# Fitting a helical minibinder to an ArsR family regulator

A binder that covers a protein surface strips water from oily and charged groups alike. Burying the oily ones is generally favorable, whereas buried charges need new partners. The site on this ArsR family transcriptional regulator from Clostridiaceae posed both problems, with mostly helical, nonpolar residues lying alongside arginine, lysine and glutamate.

Target sequence: MRILHLLSDGELCACELEGILSMSQSNVSRHLAKLNEALVTDYRKDAKYSYYRLKKETLKSYPFISSMIESLKGEKIYEEDRKRLQEYRVKNYNCESLKDNVLLFMNEERIV

Starting minibinder, 72 residues: SIEEAIQLQKDLLKETEEKQKSDPSEAGRKDVKLMAPIALTFLEELKEFFGPEAGKEDFPELERRFGDLYNN

Backbone model:
């Protein structure tokens, strides 16, 4: 559900999901594989990275998917995930640069 | 909320079972066979999102009934 929530805002690669959600590569990969097998997500290749997205045809055919994602948008953990996504985008990171900076992003210093 | 997510799953299950009963055609069965795996994936994601105590009274029944739809 956290992966689906982030993908509702746009395409993300596995590295971006790992960094934003603070999840291991194996955990993110397992979730994405299940979602792809269920036809909920697909991806496009751009250079050496795969950018995952919600499959619009599936969302159109099965509106309950969007309803399920929407039912959880008020949850505290979703708001935290959204904040991290916005911080990620403000810092102008991408899949390639994030690979070198994932610990810094995940352990970002608090600004008081 | 988890309560809203569980209710959506229950409503989806009821709708899917009614559809299978009212439309036993090959097209109707194909649609159920596509929908059921999606619903099962979401149940798994909900269990991981909320933890093992949340929805423990509802998730096993939902998993069983969606599994039956998929296998039929």
């Amino acid at each position: 559900m956290r992966i689906l929530h982030l993908l509702s805002d746009g395409e993300l690669c596995a590295c971006e999901l790992e960094g934003i959600l603070s999840m291991s590569q194996s955990n993110v990969s397992r979730h994405l594989a299940k979602l792809n097998e269920a036809l909920v997500t697909d991806y496009r290749k751009d250079a050496k990275y795969s950018y995952y997205r919600l499959k619009k045809e599936t969302l159109k055919s099965y509106p309950f998917i969007s309803s399920m994602i929407e039912s959880l948008k008020g949850e505290k953990i979703y708001e935290e995930d959204r904040k991290r996504l916005q911080e990620y985008r403000v810092k102008n990171y991408n899949c390639e640069s994030l690979k070198d900076n994932v610990l810094l992003f995940m352990n970002e210093e608090r600004i008081v | 909320s988890i309560e809203e997510a569980i209710q959506l799953q229950k409503d989806l299950l009821k709708e899917t079972e009614e559809k299978q009963k009212s439309d036993p055609s090959e097209a109707g069965r194909k649609d159920v066979k596509l929908m059921a795996p999606i619903a099962l994936t979401f149940l798994e994601e909900l269990k991981e999102f909320f933890g093992p105590e949340a929805g423990k009274e509802d998730f096993p029944e939902l998993e069983r009934r969606f599994g039956d739809l998929y296998n039929n």

All structures and binding outcomes here were computed predictions, not measurements.

At the start, binder helix 1 lay against target Phe64, Ser67 and Met68, while helix 2 reached from target Tyr62 to Arg30 and Tyr78. Each candidate was made from the best design so far, and its mutations were kept only if it ranked higher.

## D31G, A39L and F50Y

Modeling suggested that D31G, A39L and F50Y together loosened binding relative to the start. On binder helix 2, Asp31 had hydrogen-bonded to target Tyr62, Ala39 had grazed target Phe64, and Phe50 had rested against target Leu72 and Glu75. The candidate could not be placed reliably, leaving the cause unclear.

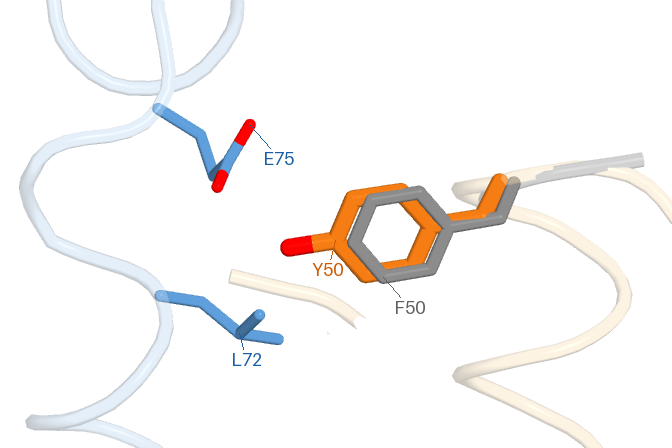
F50Y near target Leu72 and Glu75, overlaid on the earlier pose, with the old side chain gray, the new one orange and target residues blue. Only one of the repeated predictions is pictured each time, with dashes for its possible hydrogen bonds; the text follows the consensus of the predictions, so the two can differ.

## D31G and F42W

The predicted effect of D31G with F42W was detrimental. Binder Phe42 had nestled among target Leu4, Phe64, Ile65 and Met68. Tryptophan may have been too bulky there, but no dependable pose emerged, and glycine could also have destabilized helix 2.

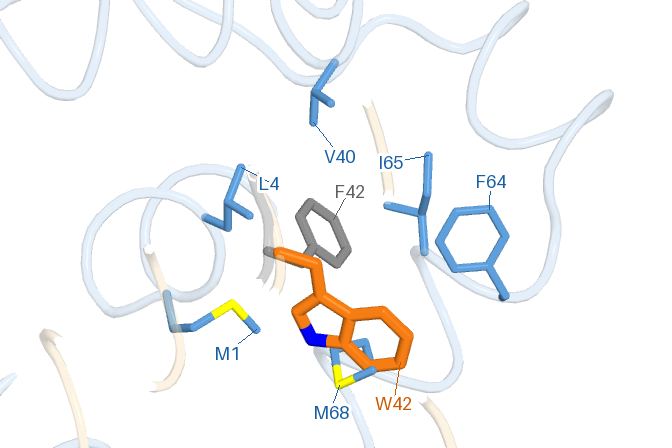
F42W overlaid on the earlier pose, among target Leu4, Phe64, Ile65 and Met68.

## S1F and T41Q

In the S1F, T41Q mutant, computed binding diminished. Binder Ser1 had hydrogen-bonded through its backbone to target Ser71 and Glu75, while Thr41 only brushed target Lys34, Leu35 and Ala38. With the new arrangement uncertain, these contacts did not explain the decline.

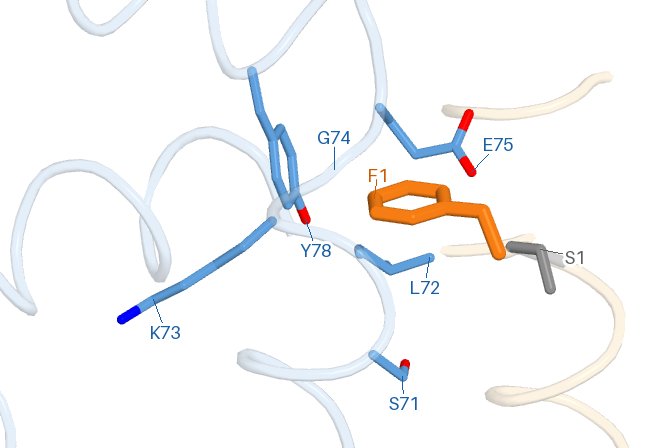
S1F overlaid on the earlier pose, near target Ser71 and Glu75.

## L34M and E48R

The L34M, E48R candidate was expected to bind less avidly than the start. Binder Leu34 had leaned on target Tyr62, and Glu48 had formed a salt bridge with target Arg30 and a hydrogen bond with His31. Placing one arginine near another plausibly caused repulsion, though the modeled geometry was unreliable.

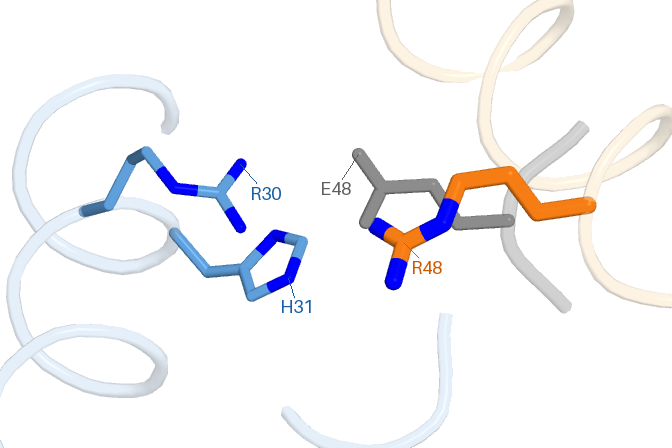
E48R beside target Arg30 and His31.

## E44K and E48G

E44K with E48G was predicted to be unfavorable for binding. Binder Glu44 had no steady partner, but glycine at 48 removed the carboxylate that had engaged target Arg30 and His31. No trustworthy pose resulted, although both setbacks at position 48 were consistent with a useful charge pair.

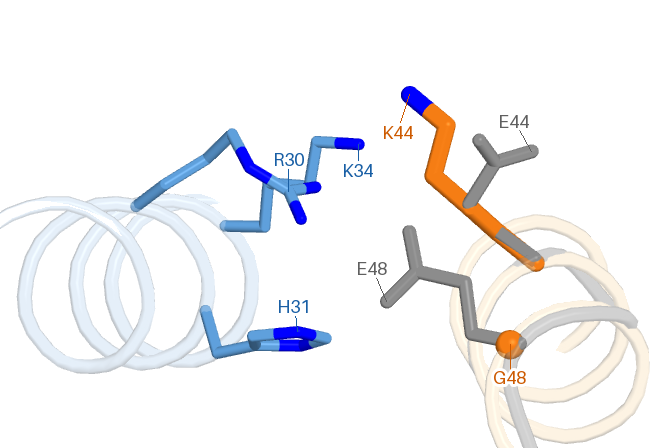
E48G and E44K overlaid on the earlier pose, near target Arg30, His31 and Lys34.

## I2L, L12F and E45F

Under I2L, L12F and E45F, predicted affinity moved upward, and all three were carried forward. On binder helix 2, Phe45 gave up glutamate's hydrogen bonds to target Met1 and His31 but still touched both, adding target Lys34 and Leu35. On helix 1, Phe12 reached target Tyr62 as well as Phe64, while Leu2 had no steady contact.

Elsewhere, binder Ala5, Gln9 and Phe49 gained packing against target Met68, Phe64 and Leu72, respectively, and Asp31 lost its hydrogen bond. Broader nonpolar burial probably outweighed the lost bonds, though no single mutation could be credited.

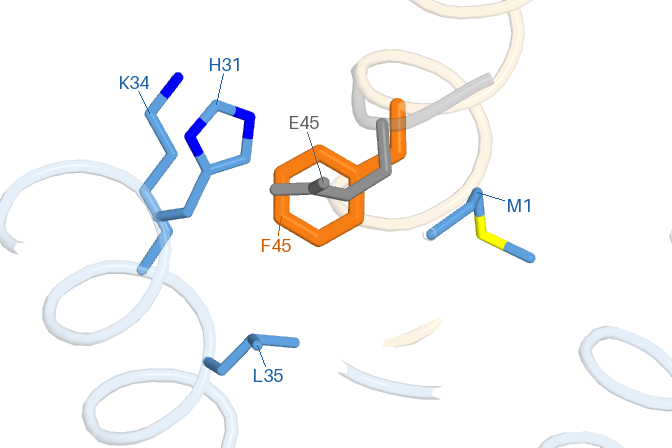
E45F among target Met1, His31, Lys34 and Leu35.

## S1A, M35R and A39L

Modeling suggested that S1A, M35R and A39L greatly loosened binding versus the best design so far. Binder Met35 had lain against target Tyr62, and Ala39 just reached target Phe64. Added charge or bulk beside those rings might have been costly, while alanine could in principle keep Ser1's backbone bond. The pose remained unresolved.

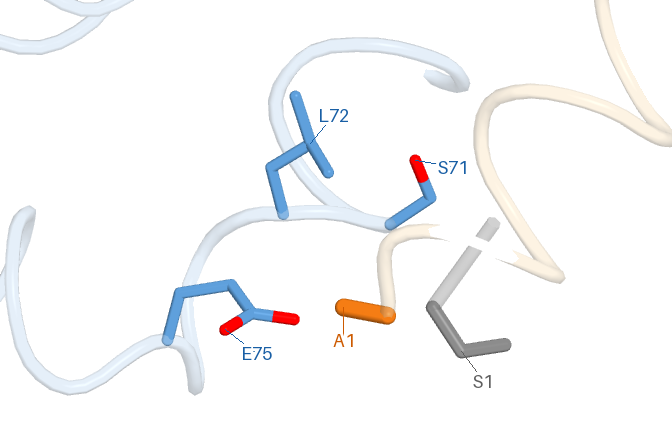
S1A near target Ser71, Leu72 and Glu75.

## E44D and F45S

The computed effect of E44D with F45S was strongly detrimental. Binder Glu44 had by then formed a salt bridge with target Lys34, and Phe45 covered target Met1, His31, Lys34 and Leu35. Small, polar serine probably could not replace that ring, although no reliable complex was available to show it.

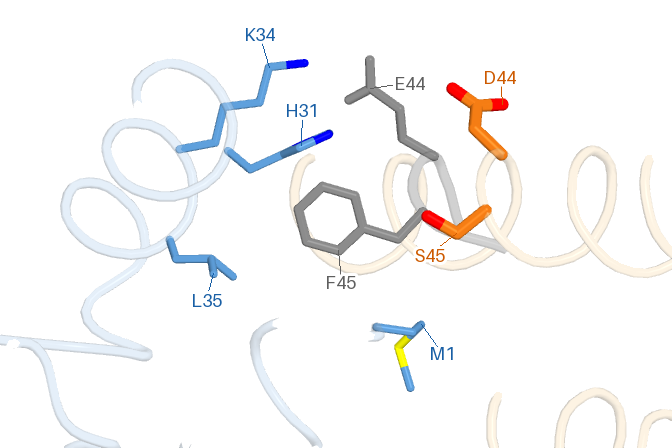
F45S and E44D near target Met1, His31, Lys34 and Leu35.

## S1T, I38K and F50R

In the S1T, I38K, F50R mutant, predicted binding diminished sharply. Binder Ile38 had sat against target Tyr62, Phe64 and Ile65, where a lysine would probably lose water without finding a countercharge. The candidate also altered Ser1 and removed Phe50's ring from target Leu72 and Glu75. Its placement was uncertain, and blame could not be divided.

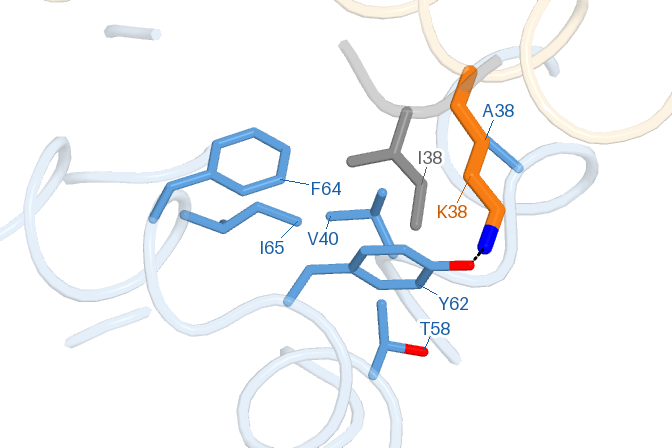
I38K among target Val40, Tyr62, Phe64 and Ile65.

## E44D and F49D

The E44D, F49D candidate was expected to bind far more avidly than the best design so far, and both mutations were kept. Binder Phe49 had contacted target Arg2, Leu72, Glu75, Ile77 and Tyr78. Asp49 stayed against target Arg2 and Tyr78 and hydrogen-bonded to Tyr78 and the Met1 backbone, suggesting that these donors suited a carboxylate.

Binder Asp44 lost the salt bridge to target Lys34. Elsewhere, hydrogen bonds formed from binder Leu2's backbone to target Glu75 and from Asp31 to target Tyr62, and some packing shifted, so Asp49's share remained an inference.

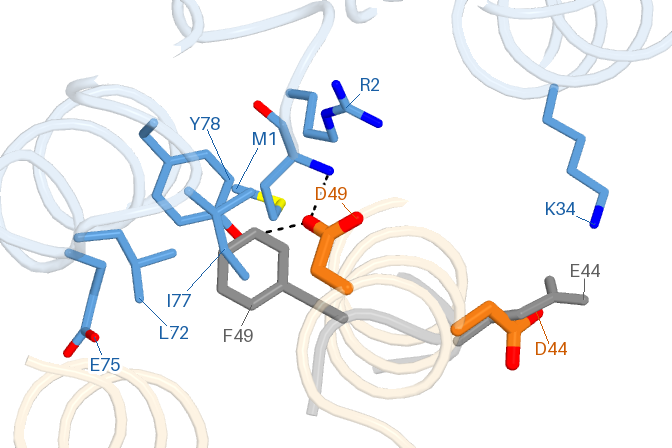
F49D and E44D with target Met1, Arg2, Lys34 and Tyr78.

## Q9S and F12I

Q9S with F12I was modeled as unfavorable for binding. On binder helix 1, Gln9 had lain across target Phe64 and Met68, whereas serine scarcely reached Met68. Ile12 still met target Phe64. The smaller side chains probably covered this nonpolar patch less fully.

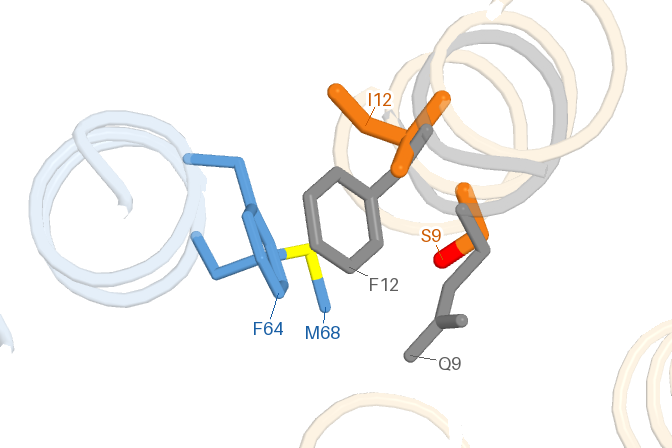
Q9S and F12I beside target Phe64 and Met68.

## L2N and D31I

Under L2N and D31I, computed affinity rose, and both were carried forward. Binder Asn2 kept the backbone bond to target Glu75, while Ile31 surrendered the hydrogen bond to target Tyr62 and hardly touched it. The mutated residues' contacts did not explain the gain, which may have come from binder Leu8 and Phe12 settling against target Phe64 and Tyr62, respectively.

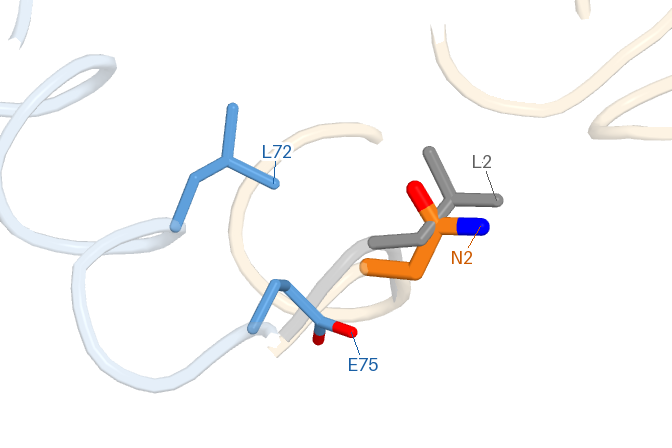
L2N near target Leu72 and Glu75.

## A5V and F42L

The modeled complex suggested that A5V with F42L loosened binding. Binder Val5 retained alanine's contacts with target Met68 and Leu72. Leu42 kept target Met1, Phe64 and Met68 but lost Leu4, Val40 and Ile65, apparently underfilling the pocket. Helix 1 also lost contacts with target Phe64 and Glu75, so valine's bulk may have contributed.

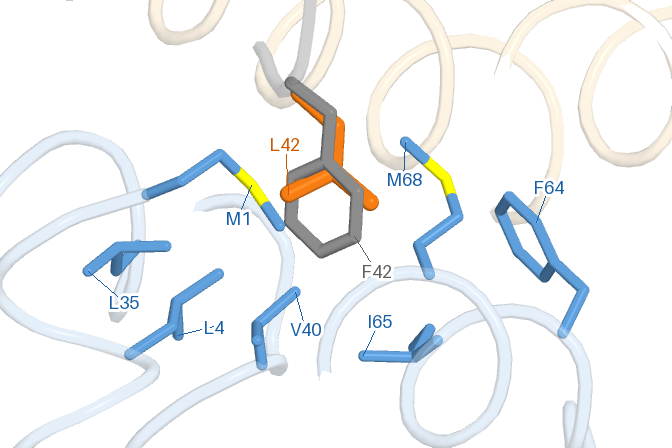
F42L among target Leu4, Val40, Phe64, Ile65 and Met68.

## S1R and L46K

The predicted effect of S1R with L46K was severely detrimental. Binder Ser1 had bonded to the backbone of target Ser71, and Leu46 had rested against target Met1 and Leu72. Lysine's charge probably suited those oily neighbors poorly, but no convincing pose emerged, and the arginine could have mattered too.

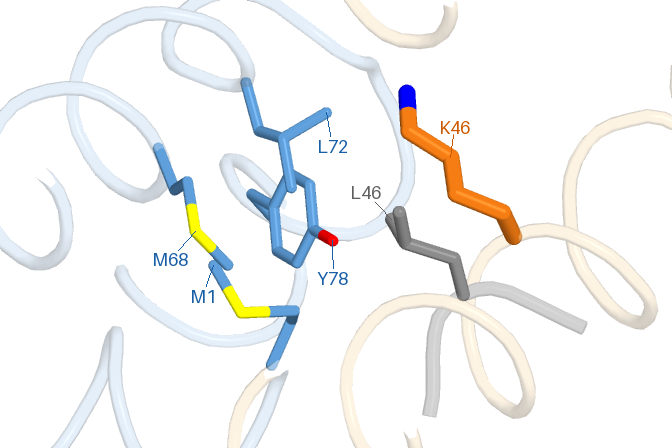
L46K near target Met1, Met68, Leu72 and Tyr78.

## T41V and P52E

In the T41V, P52E mutant, predicted binding was essentially preserved, and neither mutation was kept. Binder Val41, similar in size to threonine, made firmer contact with target Lys34 without evident benefit. Loop position 52 had no steady target contact before or after.

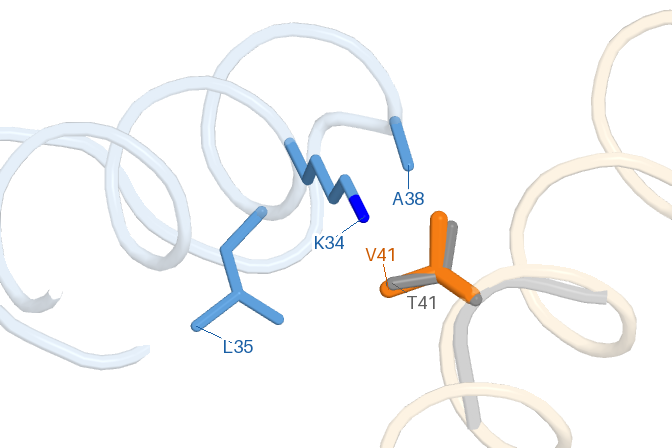
T41V beside target Lys34, Leu35 and Ala38.

## E4Y, E48D and D49W

The E4Y, E48D, D49W candidate was expected to bind far less avidly than the best design so far. Binder Glu4 had only skimmed target Ser71. Tryptophan removed the carboxylate that had bonded to target Met1 and Tyr78, and the shorter Asp48 may have struggled to reach target Arg30. The new contacts could not be established.

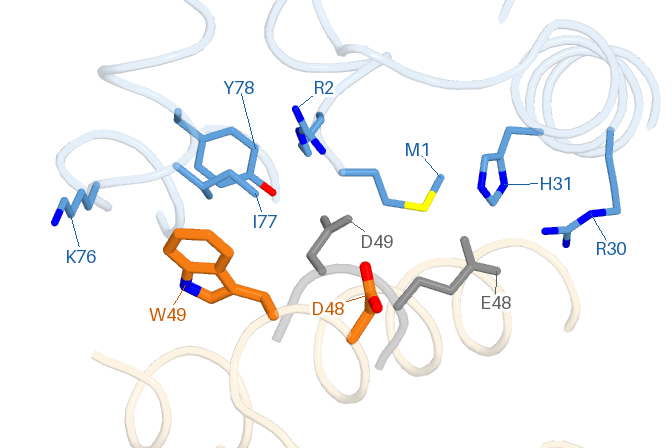
D49W and E48D near target Met1, Arg30, His31 and Tyr78.

## A5G, Q9M and D49Y

A5G, Q9M and D49Y together were computed to be highly unfavorable. An aromatic ring again displaced binder Asp49 from beside target Met1 and Tyr78. Glycine also removed Ala5's methyl group from target Met68 and Leu72, and Gln9 changed beside target Phe64. Any of these could have hurt, and the pose was indeterminate.

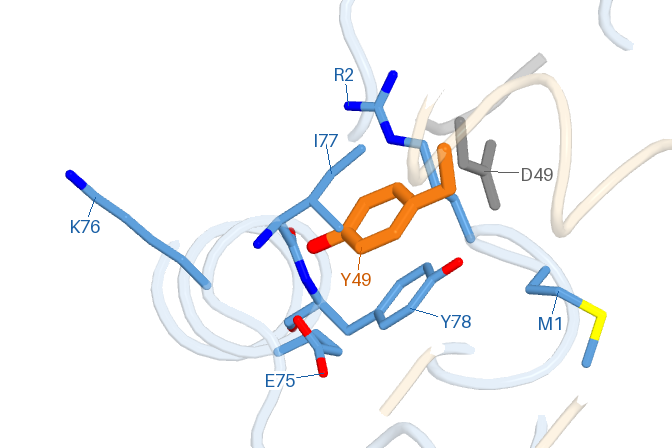
D49Y overlaid on the earlier pose, near target Met1, Arg2 and Tyr78.

## Q9M and T41Y

Under Q9M and T41Y, predicted affinity fell steeply. Binder Met9 kept glutamine's contacts with target Phe64 and Met68, while Tyr41 pressed against target Lys34 and Ala38 and hydrogen-bonded to Glu37. However, binder Ile38 and Ala39 lost target Phe64, and Phe42 lost target Val40. New peripheral contacts may have come at the expense of central packing.

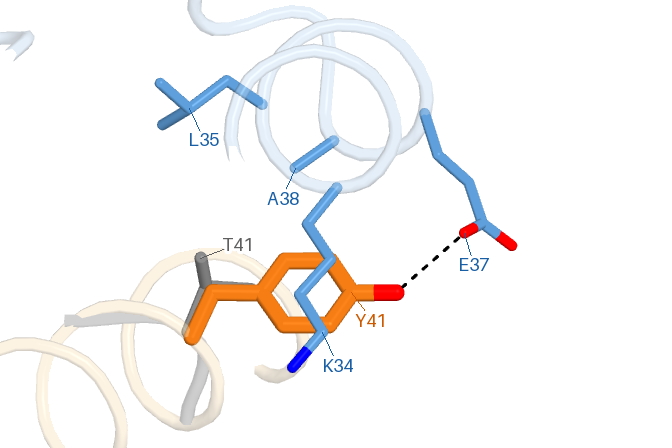
T41Y beside target Lys34, Glu37 and Ala38.

## The final design and what this target wants

The best design overall carried I2N (by way of leucine), L12F, D31I, E44D, E45F and F49D, and was predicted to bind far better than the start.

Final sequence: SNEEAIQLQKDFLKETEEKQKSDPSEAGRKIVKLMAPIALTFLDFLKEDFGPEAGKEDFPELERRFGDLYNN

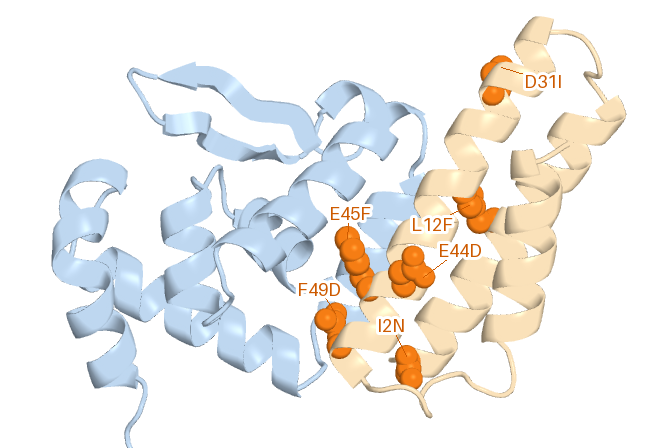
The final complex, with the target pale blue, the binder pale orange and side chains that differ from the start as orange spheres.

The predictions favored a nonpolar center, with binder Ile38 and Phe42 against target Val40, Phe64 and Ile65, flanked by binder Met35, Phe45, Leu46 and Phe50. Phenylalanine appeared to be the best size tried at 42. Helix 1 completed the cover over target Phe64 and Met68 with a small Ala5 and the longer Leu8, Gln9 and Phe12.

At the polar edge, the models favored binder Glu48 facing target Arg30 and His31, Asp49 accepting hydrogen bonds from target Met1 and Tyr78, and an N-terminal backbone bonded to target Ser71 and Glu75.

They disfavored candidates with positive charge at binder positions 35, 38, 46, 48 or 50, glycine in the helices, added bulk at 39 or 41, aromatic rings at 49, or replacements for Ser1. Because mutations always came in groups, each of these preferences remained an inference.